# Substitutions in a nanobody against a winged helix-turn-helix protein

The target is a winged helix-turn-helix DNA-binding protein from Streptosporangiaceae.

Target sequence: MTSDGDHPGRHSWTFLSNHAHVLACLDRDPDATMREVAAQVGITLRGVQAIVADLAREGYVHVERQGRRNHYTVLRDRPLRHPLERHASVGGLLGALRPEQAAHRADVG

Starting nanobody, numbered sequentially: QVQLVESGGALVQPGGSLRLSCAASGFISSYATFRWYRQAPGKEREWVAGMYLIGGIISYEDSVKGRFTISRDDARNTVYLQMNSLKPEDTAVYYCNVRQRKSYWGQGTQVTVSS

Predicted starting complex, target first:
Amino acid sequence: MTSDGDHPGRHSWTFLSNHAHVLACLDRDPDATMREVAAQVGITLRGVQAIVADLAREGYVHVERQGRRNHYTVLRDRPLRHPLERHASVGGLLGALRPEQAAHRADVG
Amino acid sequence: QVQLVESGGALVQPGGSLRLSCAASGFISSYATFRWYRQAPGKEREWVAGMYLIGGIISYEDSVKGRFTISRDDARNTVYLQMNSLKPEDTAVYYCNVRQRKSYWGQGTQVTVSS
Repeated sequence: MTSDGDHPGRHSWTFLSNHAHVLACLDRDPDATMREVAAQVGITLRGVQAIVADLAREGYVHVERQGRRNHYTVLRDRPLRHPLERHASVGGLLGALRPEQAAHRADVG
Repeated sequence: QVQLVESGGALVQPGGSLRLSCAASGFISSYATFRWYRQAPGKEREWVAGMYLIGGIISYEDSVKGRFTISRDDARNTVYLQMNSLKPEDTAVYYCNVRQRKSYWGQGTQVTVSS
């Protein structure tokens, strides 16, 4: 992984924890490698592995092996953890973060 | 519909270099991830390198880090894999992949590094 100084857009603080950042990466791309997630979040590989272990242990992510890769399923119905947030679901949070992709136009010509 | 066409695969001696290209056509979301994979005979397809377009965030598999470089030409909507210091173990069909809402794959380009 490149150093954090190589990632444009880094700020002194962010609104979300790295657990939330990892969830967002895995929800967007269930087949992402841990190295890809680490680079996207801007933390070490070991840091991502620890977070994924936390998320799996607490029932926020299900990990299934598919050949030599993992497939991640984010459990979107689970409530957020902090008492201020527990009325909201993981799916609600991640939906707010994920812009809808433009639909691919069918070619009929 | 997204179409991907790889090119640049060749037979090369160990220690040599190749540059693979992946020309993308169709709509590519600004949230997409470009990836290179490879598959050697009798083995599962394995991830080699990725570029998440938001922030241009790049990552590599350990065995290619320092030897391979993924890059993109925004004007041509083309992703490259510069492969240096090639080894016989790099022999494989190389596939370009883009992930956005769905995954799209190219047909592959053969790289052969003679031992």

All structures and the effects of all substitutions come from computational prediction, not from measurement.

Design 1. What happens on changing binder tyrosine 31 to phenylalanine, arginine 35 to serine and glycine 50 to glutamate? Tyr31 rests on target Pro99, Arg35 forms salt bridges with target Asp29 and Glu36, and Gly50 grazes that glutamate.

Result: Predicted binding is greatly reduced, with no reliable pose, so the starting nanobody remains the template, the best design so far. Removing a positive charge and adding a negative one beside acidic target residues probably turns attraction into repulsion.

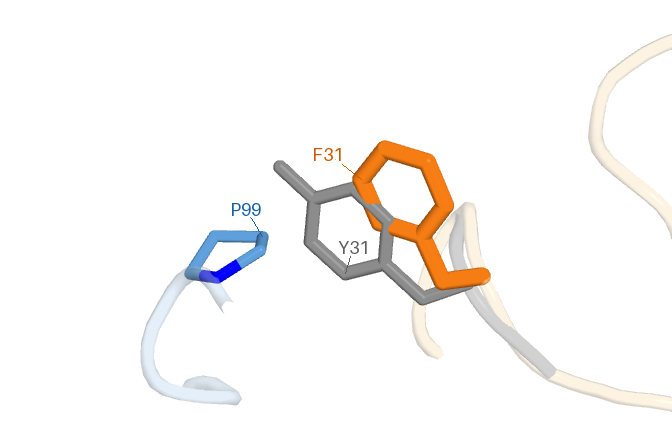
Tyrosine 31 to phenylalanine near target Pro99, overlaid on the template's pose, with the old side chain gray, the new one orange and the target blue. Each close-up shows one of several predicted models, with close polar atoms joined by dashes; the text follows the consensus of the predictions, so the two can differ.

Design 2. How does the binder respond to changing isoleucine 57 to methionine, arginine 99 to valine and arginine 101 to lysine? Ile57 in CDR2 lies against target Ala39 and Gln40. In CDR3, Arg99 forms a salt bridge with target Asp29, and Arg101 brushes target Gln101.

Result: The complex becomes uncertain, and predicted binding is sharply reduced. Methionine may fit the target helix poorly, or valine may be too short to reach target Asp29.

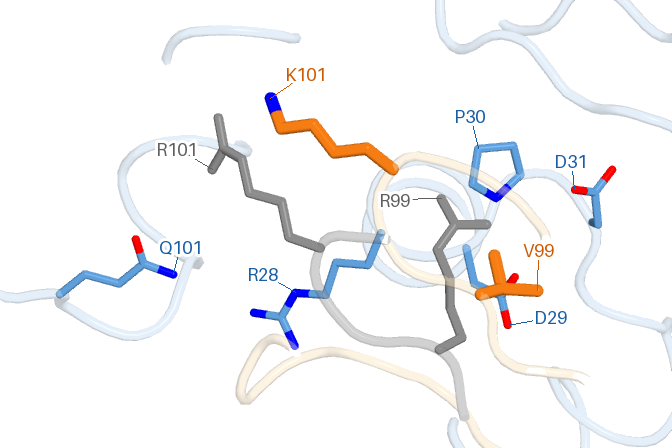
Arginine 99 to valine and arginine 101 to lysine, with target Asp29 and Gln101.

Design 3. What follows from changing tyrosine 52 to isoleucine and isoleucine 57 to valine in the binder's CDR2? Tyr52 contacts target Arg28 and Gln40, while Ile57 meets target Ala39 and Gln40.

Result: Predicted binding is much reduced, and no dependable pose emerges. Both replacements are smaller, which could leave the surface around target Gln40 poorly covered.

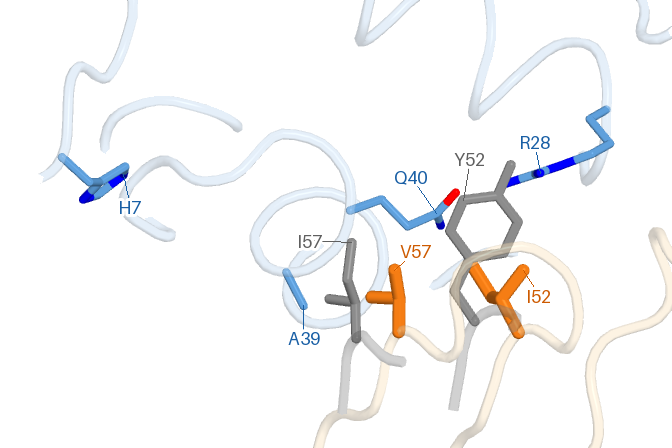
Tyrosine 52 to isoleucine and isoleucine 57 to valine, with target Arg28, Ala39 and Gln40.

Design 4. What about binder isoleucine 57 to asparagine with arginine 99 to tyrosine? The isoleucine sits against target Ala39 and Gln40, and the arginine pairs with target Asp29.

Result: There is a large reduction in predicted binding, and the binder's placement is unclear. A polar amide may be a poor partner for the methyl group of target Ala39, though the two substitutions cannot be judged separately.

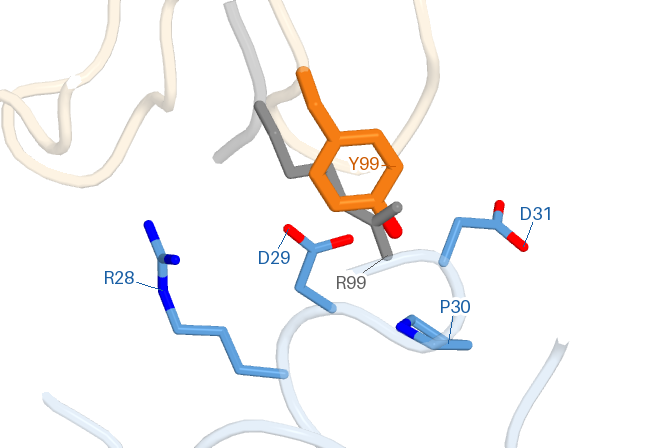
Arginine 99 to tyrosine, with target Arg28, Asp29 and Pro30.

Design 5. What comes of changing phenylalanine 27 to tryptophan, serine 29 to threonine and threonine 33 to proline in the binder's CDR1? Only Thr33 has a steady contact, a hydrogen bond to target Arg28.

Result: Predicted binding is strongly reduced, leaving no trustworthy pose. Proline lacks a hydroxyl and restricts the backbone, so it may both remove the hydrogen bond and distort the loop.

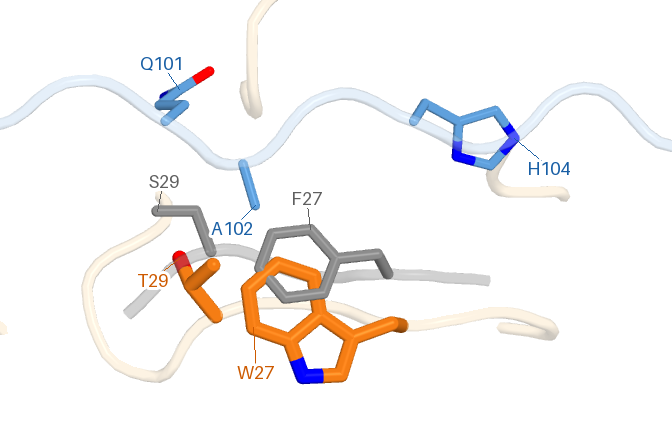
Phenylalanine 27 to tryptophan and serine 29 to threonine, overlaid on the template's pose near target Gln101, Ala102 and His104.

Design 6. How does binder threonine 33 to isoleucine fare alongside glycine 55 to lysine? Thr33 hydrogen-bonds to target Arg28, whereas Gly55 in CDR2 has no lasting contact.

Result: No clear pose is found, and predicted binding is greatly reduced. Isoleucine keeps threonine's branching but loses its hydroxyl, a possible cause. Replacing a flexible glycine might also strain CDR2.

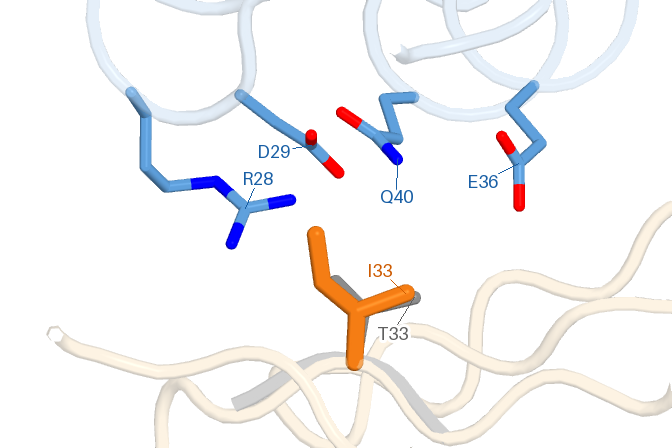
Threonine 33 to isoleucine, overlaid on the template's pose near target Arg28, Asp29 and Glu36.

Design 7. What is the effect of binder serine 29 to tryptophan and tyrosine 31 to glutamate? Ser29 makes no consistent contact, and Tyr31 leans on target Pro99.

Result: Predicted binding is reduced by a wide margin. Without a reliable pose, the contacts do not explain why, although tryptophan's bulk may be hard to accommodate in this part of CDR1.

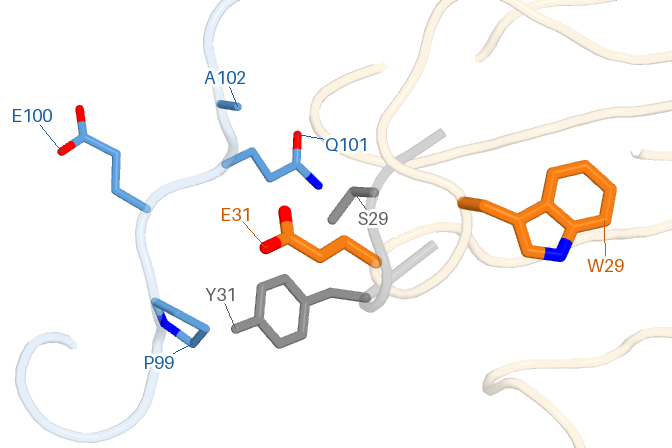
Serine 29 to tryptophan and tyrosine 31 to glutamate, overlaid on the template's pose near target Pro99, Glu100 and Gln101.

Design 8. What if the binder changes phenylalanine 27 to methionine, isoleucine 57 to phenylalanine and serine 59 to arginine? Phe27 has no steady partner, Ile57 touches target Ala39 and Gln40, and Ser59 lies against target Glu36.

Result: Predicted binding is severely reduced, and the pose is uncertain. Arginine could in principle pair with target Glu36, but larger side chains at 57 and 59 may crowd the helix.

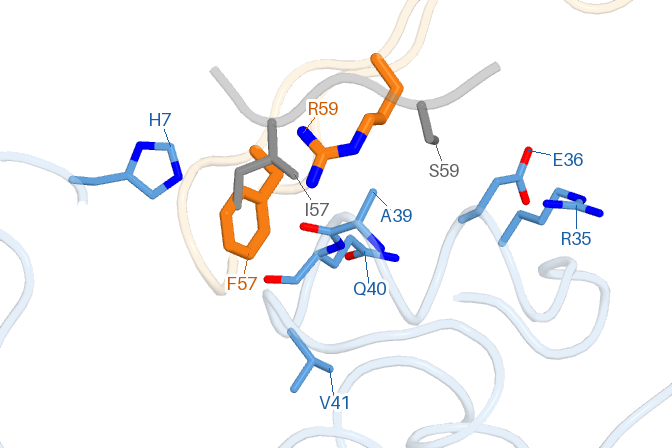
Isoleucine 57 to phenylalanine and serine 59 to arginine, with target Glu36, Ala39 and Gln40.

Design 9. What do binder phenylalanine 27 to leucine and isoleucine 57 to methionine do together? Of the two, only Ile57 regularly meets the target, at Ala39 and Gln40.

Result: The binder has no convincing placement, and predicted binding is much reduced. Both substitutions preserve hydrophobicity, suggesting that shape matters, perhaps the branched shape of Ile57.

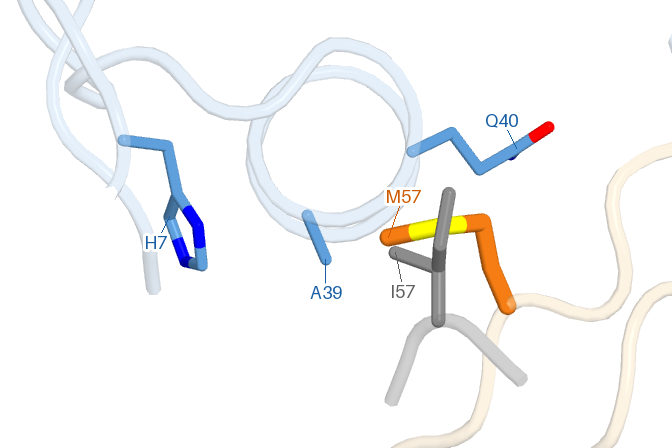
Isoleucine 57 to methionine, with target His7, Ala39 and Gln40.

Design 10. And if binder phenylalanine 27 to leucine accompanies tyrosine 52 to serine? Phe27 lacks a stable contact, while Tyr52 rests against target Arg28 and Gln40.

Result: Predicted binding is heavily reduced, with no settled pose. Serine retains a hydroxyl, but probably cannot span the distance that the tyrosine ring covers.

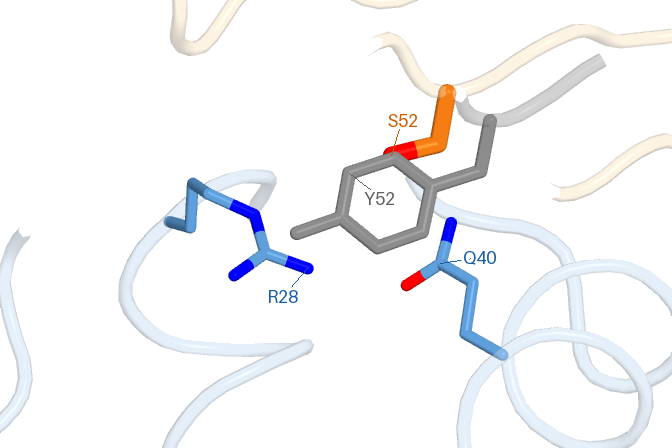
Tyrosine 52 to serine, with target Arg28 and Gln40.

Design 11. What happens with arginine 99 to isoleucine and arginine 101 to glutamate in the binder's CDR3? Arg99 pairs with target Asp29, and Arg101 only skims target Gln101.

Result: A large reduction in predicted binding comes with an unresolved pose. The loop becomes considerably more negative, which may disfavor its approach to target Asp29.

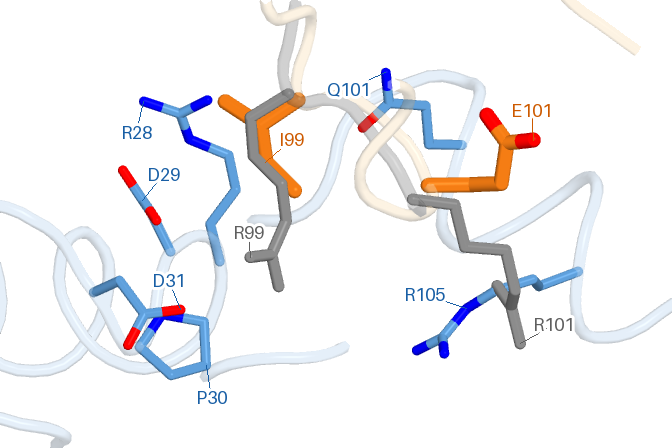
Arginine 99 to isoleucine and arginine 101 to glutamate, with target Asp29, Gln101 and Arg105.

Design 12. How do binder arginine 35 to asparagine and isoleucine 57 to threonine affect the complex? Arg35 in CDR1 bridges target Asp29 and Glu36, and Ile57 covers target Ala39 and Gln40.

Result: Predicted binding is sharply reduced, and new contacts cannot be assigned. Short, neutral asparagine cannot form salt bridges, and threonine offers less nonpolar surface. Either loss could be responsible.

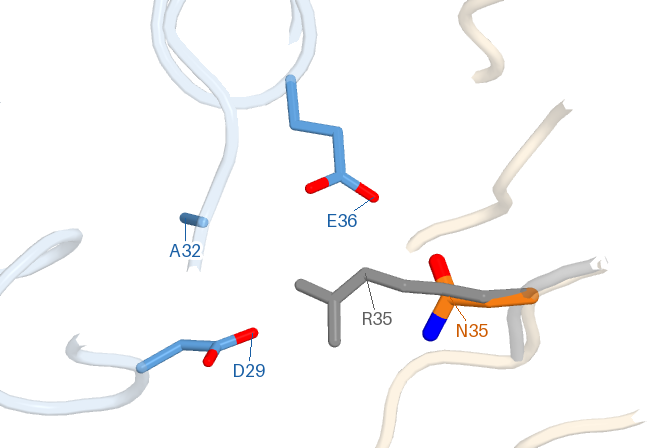
Arginine 35 to asparagine, overlaid on the template's pose near target Asp29, Ala32 and Glu36.

Design 13. What about binder tyrosine 31 to tryptophan, threonine 33 to asparagine and arginine 101 to threonine? Tyr31 contacts target Pro99, Thr33 hydrogen-bonds to target Arg28, and Arg101 lightly touches target Gln101.

Result: The pose is unreliable and predicted binding is greatly reduced. Asparagine may not reproduce threonine's hydrogen-bond geometry, but the other substitutions could matter as much.

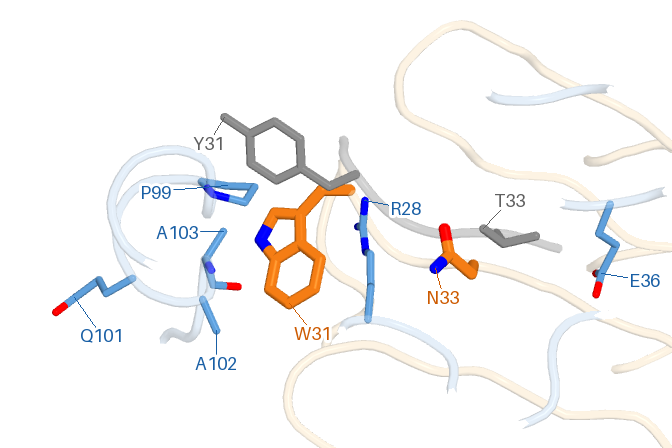
Tyrosine 31 to tryptophan and threonine 33 to asparagine, with target Arg28, Glu36 and Pro99.

Design 14. What follows from binder tyrosine 31 to aspartate and arginine 99 to tryptophan? Tyr31 lies on target Pro99, and Arg99 makes its salt bridge with target Asp29.

Result: Predicted binding is improved, and this design becomes the template. Binder Asp31 still touches target Pro99 and gains a backbone hydrogen bond to target Arg28. Trp99 lies across target Arg28, Asp29 and Pro30 and hydrogen-bonds to the backbone of Arg28. The salt bridge thus appears dispensable, perhaps because a broad ring covers this loop well, though the gain belongs to the pair of substitutions.

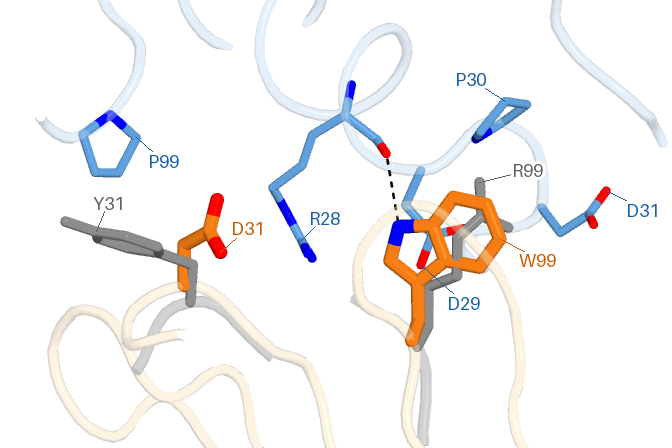
Tyrosine 31 to aspartate and arginine 99 to tryptophan, with target Arg28, Asp29, Pro30 and Pro99.

Design 15. How does this template respond to tyrosine 52 to alanine, isoleucine 58 to valine and arginine 101 to glutamine? Binder Tyr52 meets target Arg28 and Gln40, while Ile58 and Arg101 just reach target Ala39 and Gln101, respectively.

Result: Predicted binding is strongly reduced, without a credible pose. Losing the tyrosine ring is the likeliest cause, since the other two contacts are marginal.

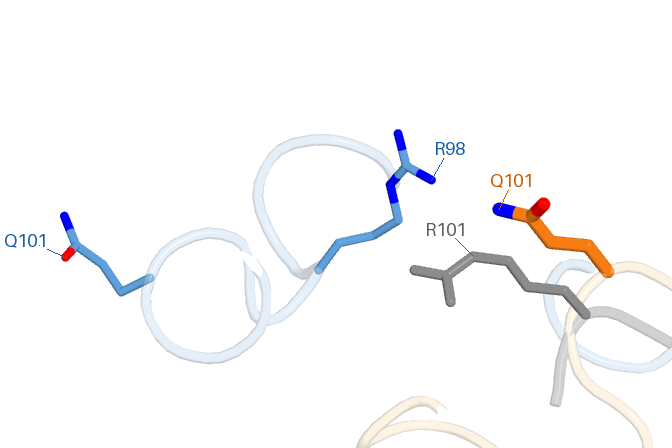
Arginine 101 to glutamine, with target Arg98 and Gln101.

Design 16. What is the effect of binder arginine 35 to tyrosine and tyrosine 52 to phenylalanine? The arginine pairs with target Asp29 and Glu36, and Tyr52 sits against target Arg28 and Gln40.

Result: Predicted binding is much reduced, and the arrangement is uncertain. Position 52 keeps its ring, which points toward the lost charge at 35, although the missing Tyr52 hydroxyl may also count.

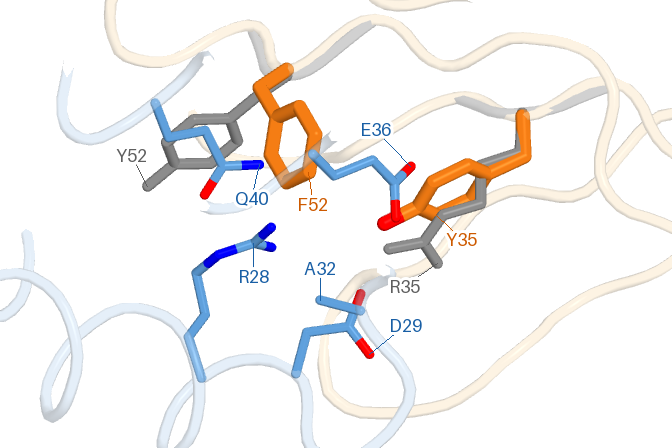
Arginine 35 to tyrosine and tyrosine 52 to phenylalanine, overlaid on the template's pose near target Arg28, Asp29, Glu36 and Gln40.

Design 17. What comes of serine 29 to aspartate and serine 30 to valine in the binder's CDR1? Neither serine has a steady contact with the target.

Result: Predicted binding is improved, and both substitutions join the template. Binder Asp29 now touches target Gln101, while Val30 rests on target Pro99 and makes a backbone hydrogen bond to target Gln101. The pair probably helps by extending the interface along this target loop, where valine offers the proline a nonpolar partner.

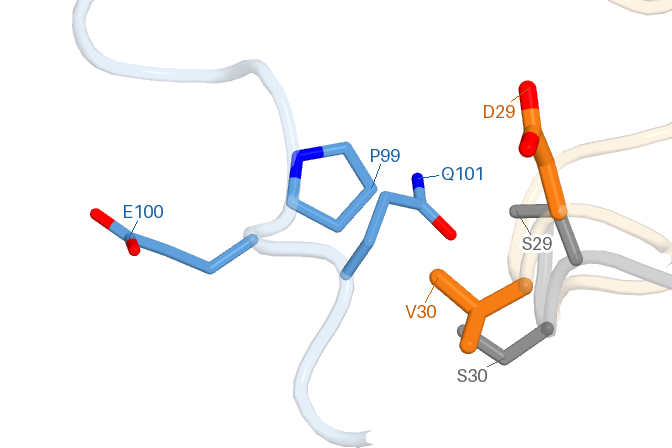
Serine 29 to aspartate and serine 30 to valine, with target Pro99, Glu100 and Gln101.

Design 18. What happens with binder phenylalanine 27 to arginine, serine 59 to alanine and tryptophan 99 to tyrosine? In the template, Phe27 grazes target Gln101 and Ser59 meets target Glu36. Trp99 contacts target Asp29 and Pro30 and hydrogen-bonds to the backbone of target Arg28.

Result: All three are carried forward, as predicted binding is improved. Arg27 has no steady contact, Ala59 stays against target Glu36, and Tyr99 keeps only the contact with target Asp29. These contacts do not explain the gain.

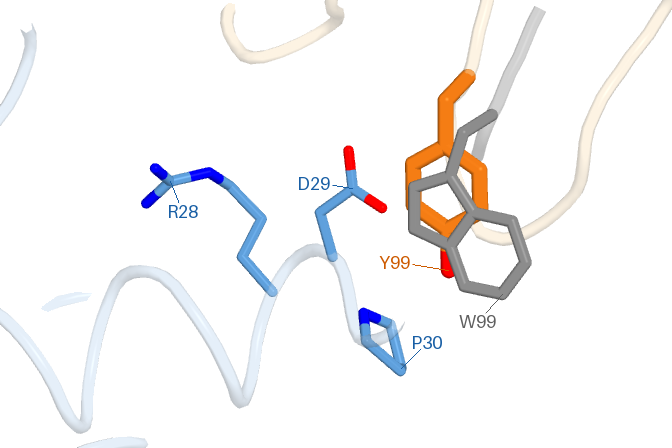
Tryptophan 99 to tyrosine, with target Arg28, Asp29 and Pro30.

The best overall is design 18: QVQLVESGGALVQPGGSLRLSCAASGRIDVDATFRWYRQAPGKEREWVAGMYLIGGIIAYEDSVKGRFTISRDDARNTVYLQMNSLKPEDTAVYYCNVYQRKSYWGQGTQVTVSS

It differs from the start by carrying Arg27, Asp29, Val30, Asp31, Ala59 and Tyr99. Its predicted binding is greatly improved over the starting nanobody, and its interface is modelled with moderate confidence.

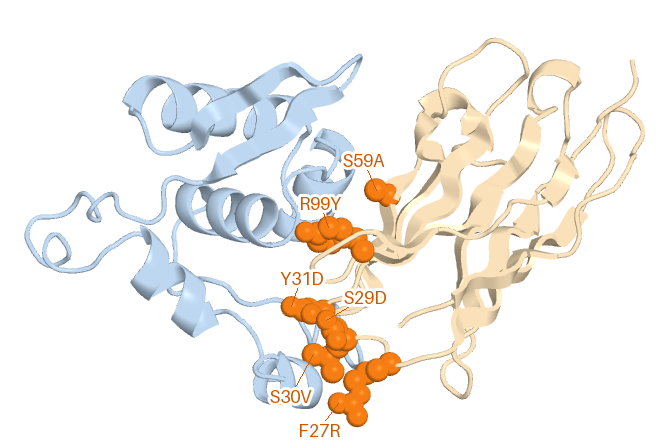
The whole final complex, with the target pale blue, the binder pale orange and side chains that differ from the start as orange spheres.

What does this target want from a binder? The predictions favor a positive charge at binder position 35, where arginine pairs with target Asp29 and Glu36. In CDR2 they favor tyrosine at 52, which covers target Arg28 and Gln40 and hydrogen-bonds to that arginine in the final model, branched nonpolar isoleucine at 57 against target Ala39, and a small residue at 59. An aromatic ring at 99 suits target Asp29, while binder Val30 and Asp31, with Ile54, engage target Pro99.

The framework also contributes, though it is never varied here. Binder Trp47 lies on target Thr33, Arg35 and Glu36, binder Asp62 forms a salt bridge with target Arg35, and binder Glu44 touches target Arg68.

The predictions disfavor designs that replace binder Thr33, Arg35, Tyr52 or Ile57, even conservatively, or that put bulk at 59 or a negative charge at 50 beside target Glu36. Designs replacing binder Arg101 also fare poorly, though each alters a closer contact too. Since every design combines substitutions, these preferences for individual positions remain inferences.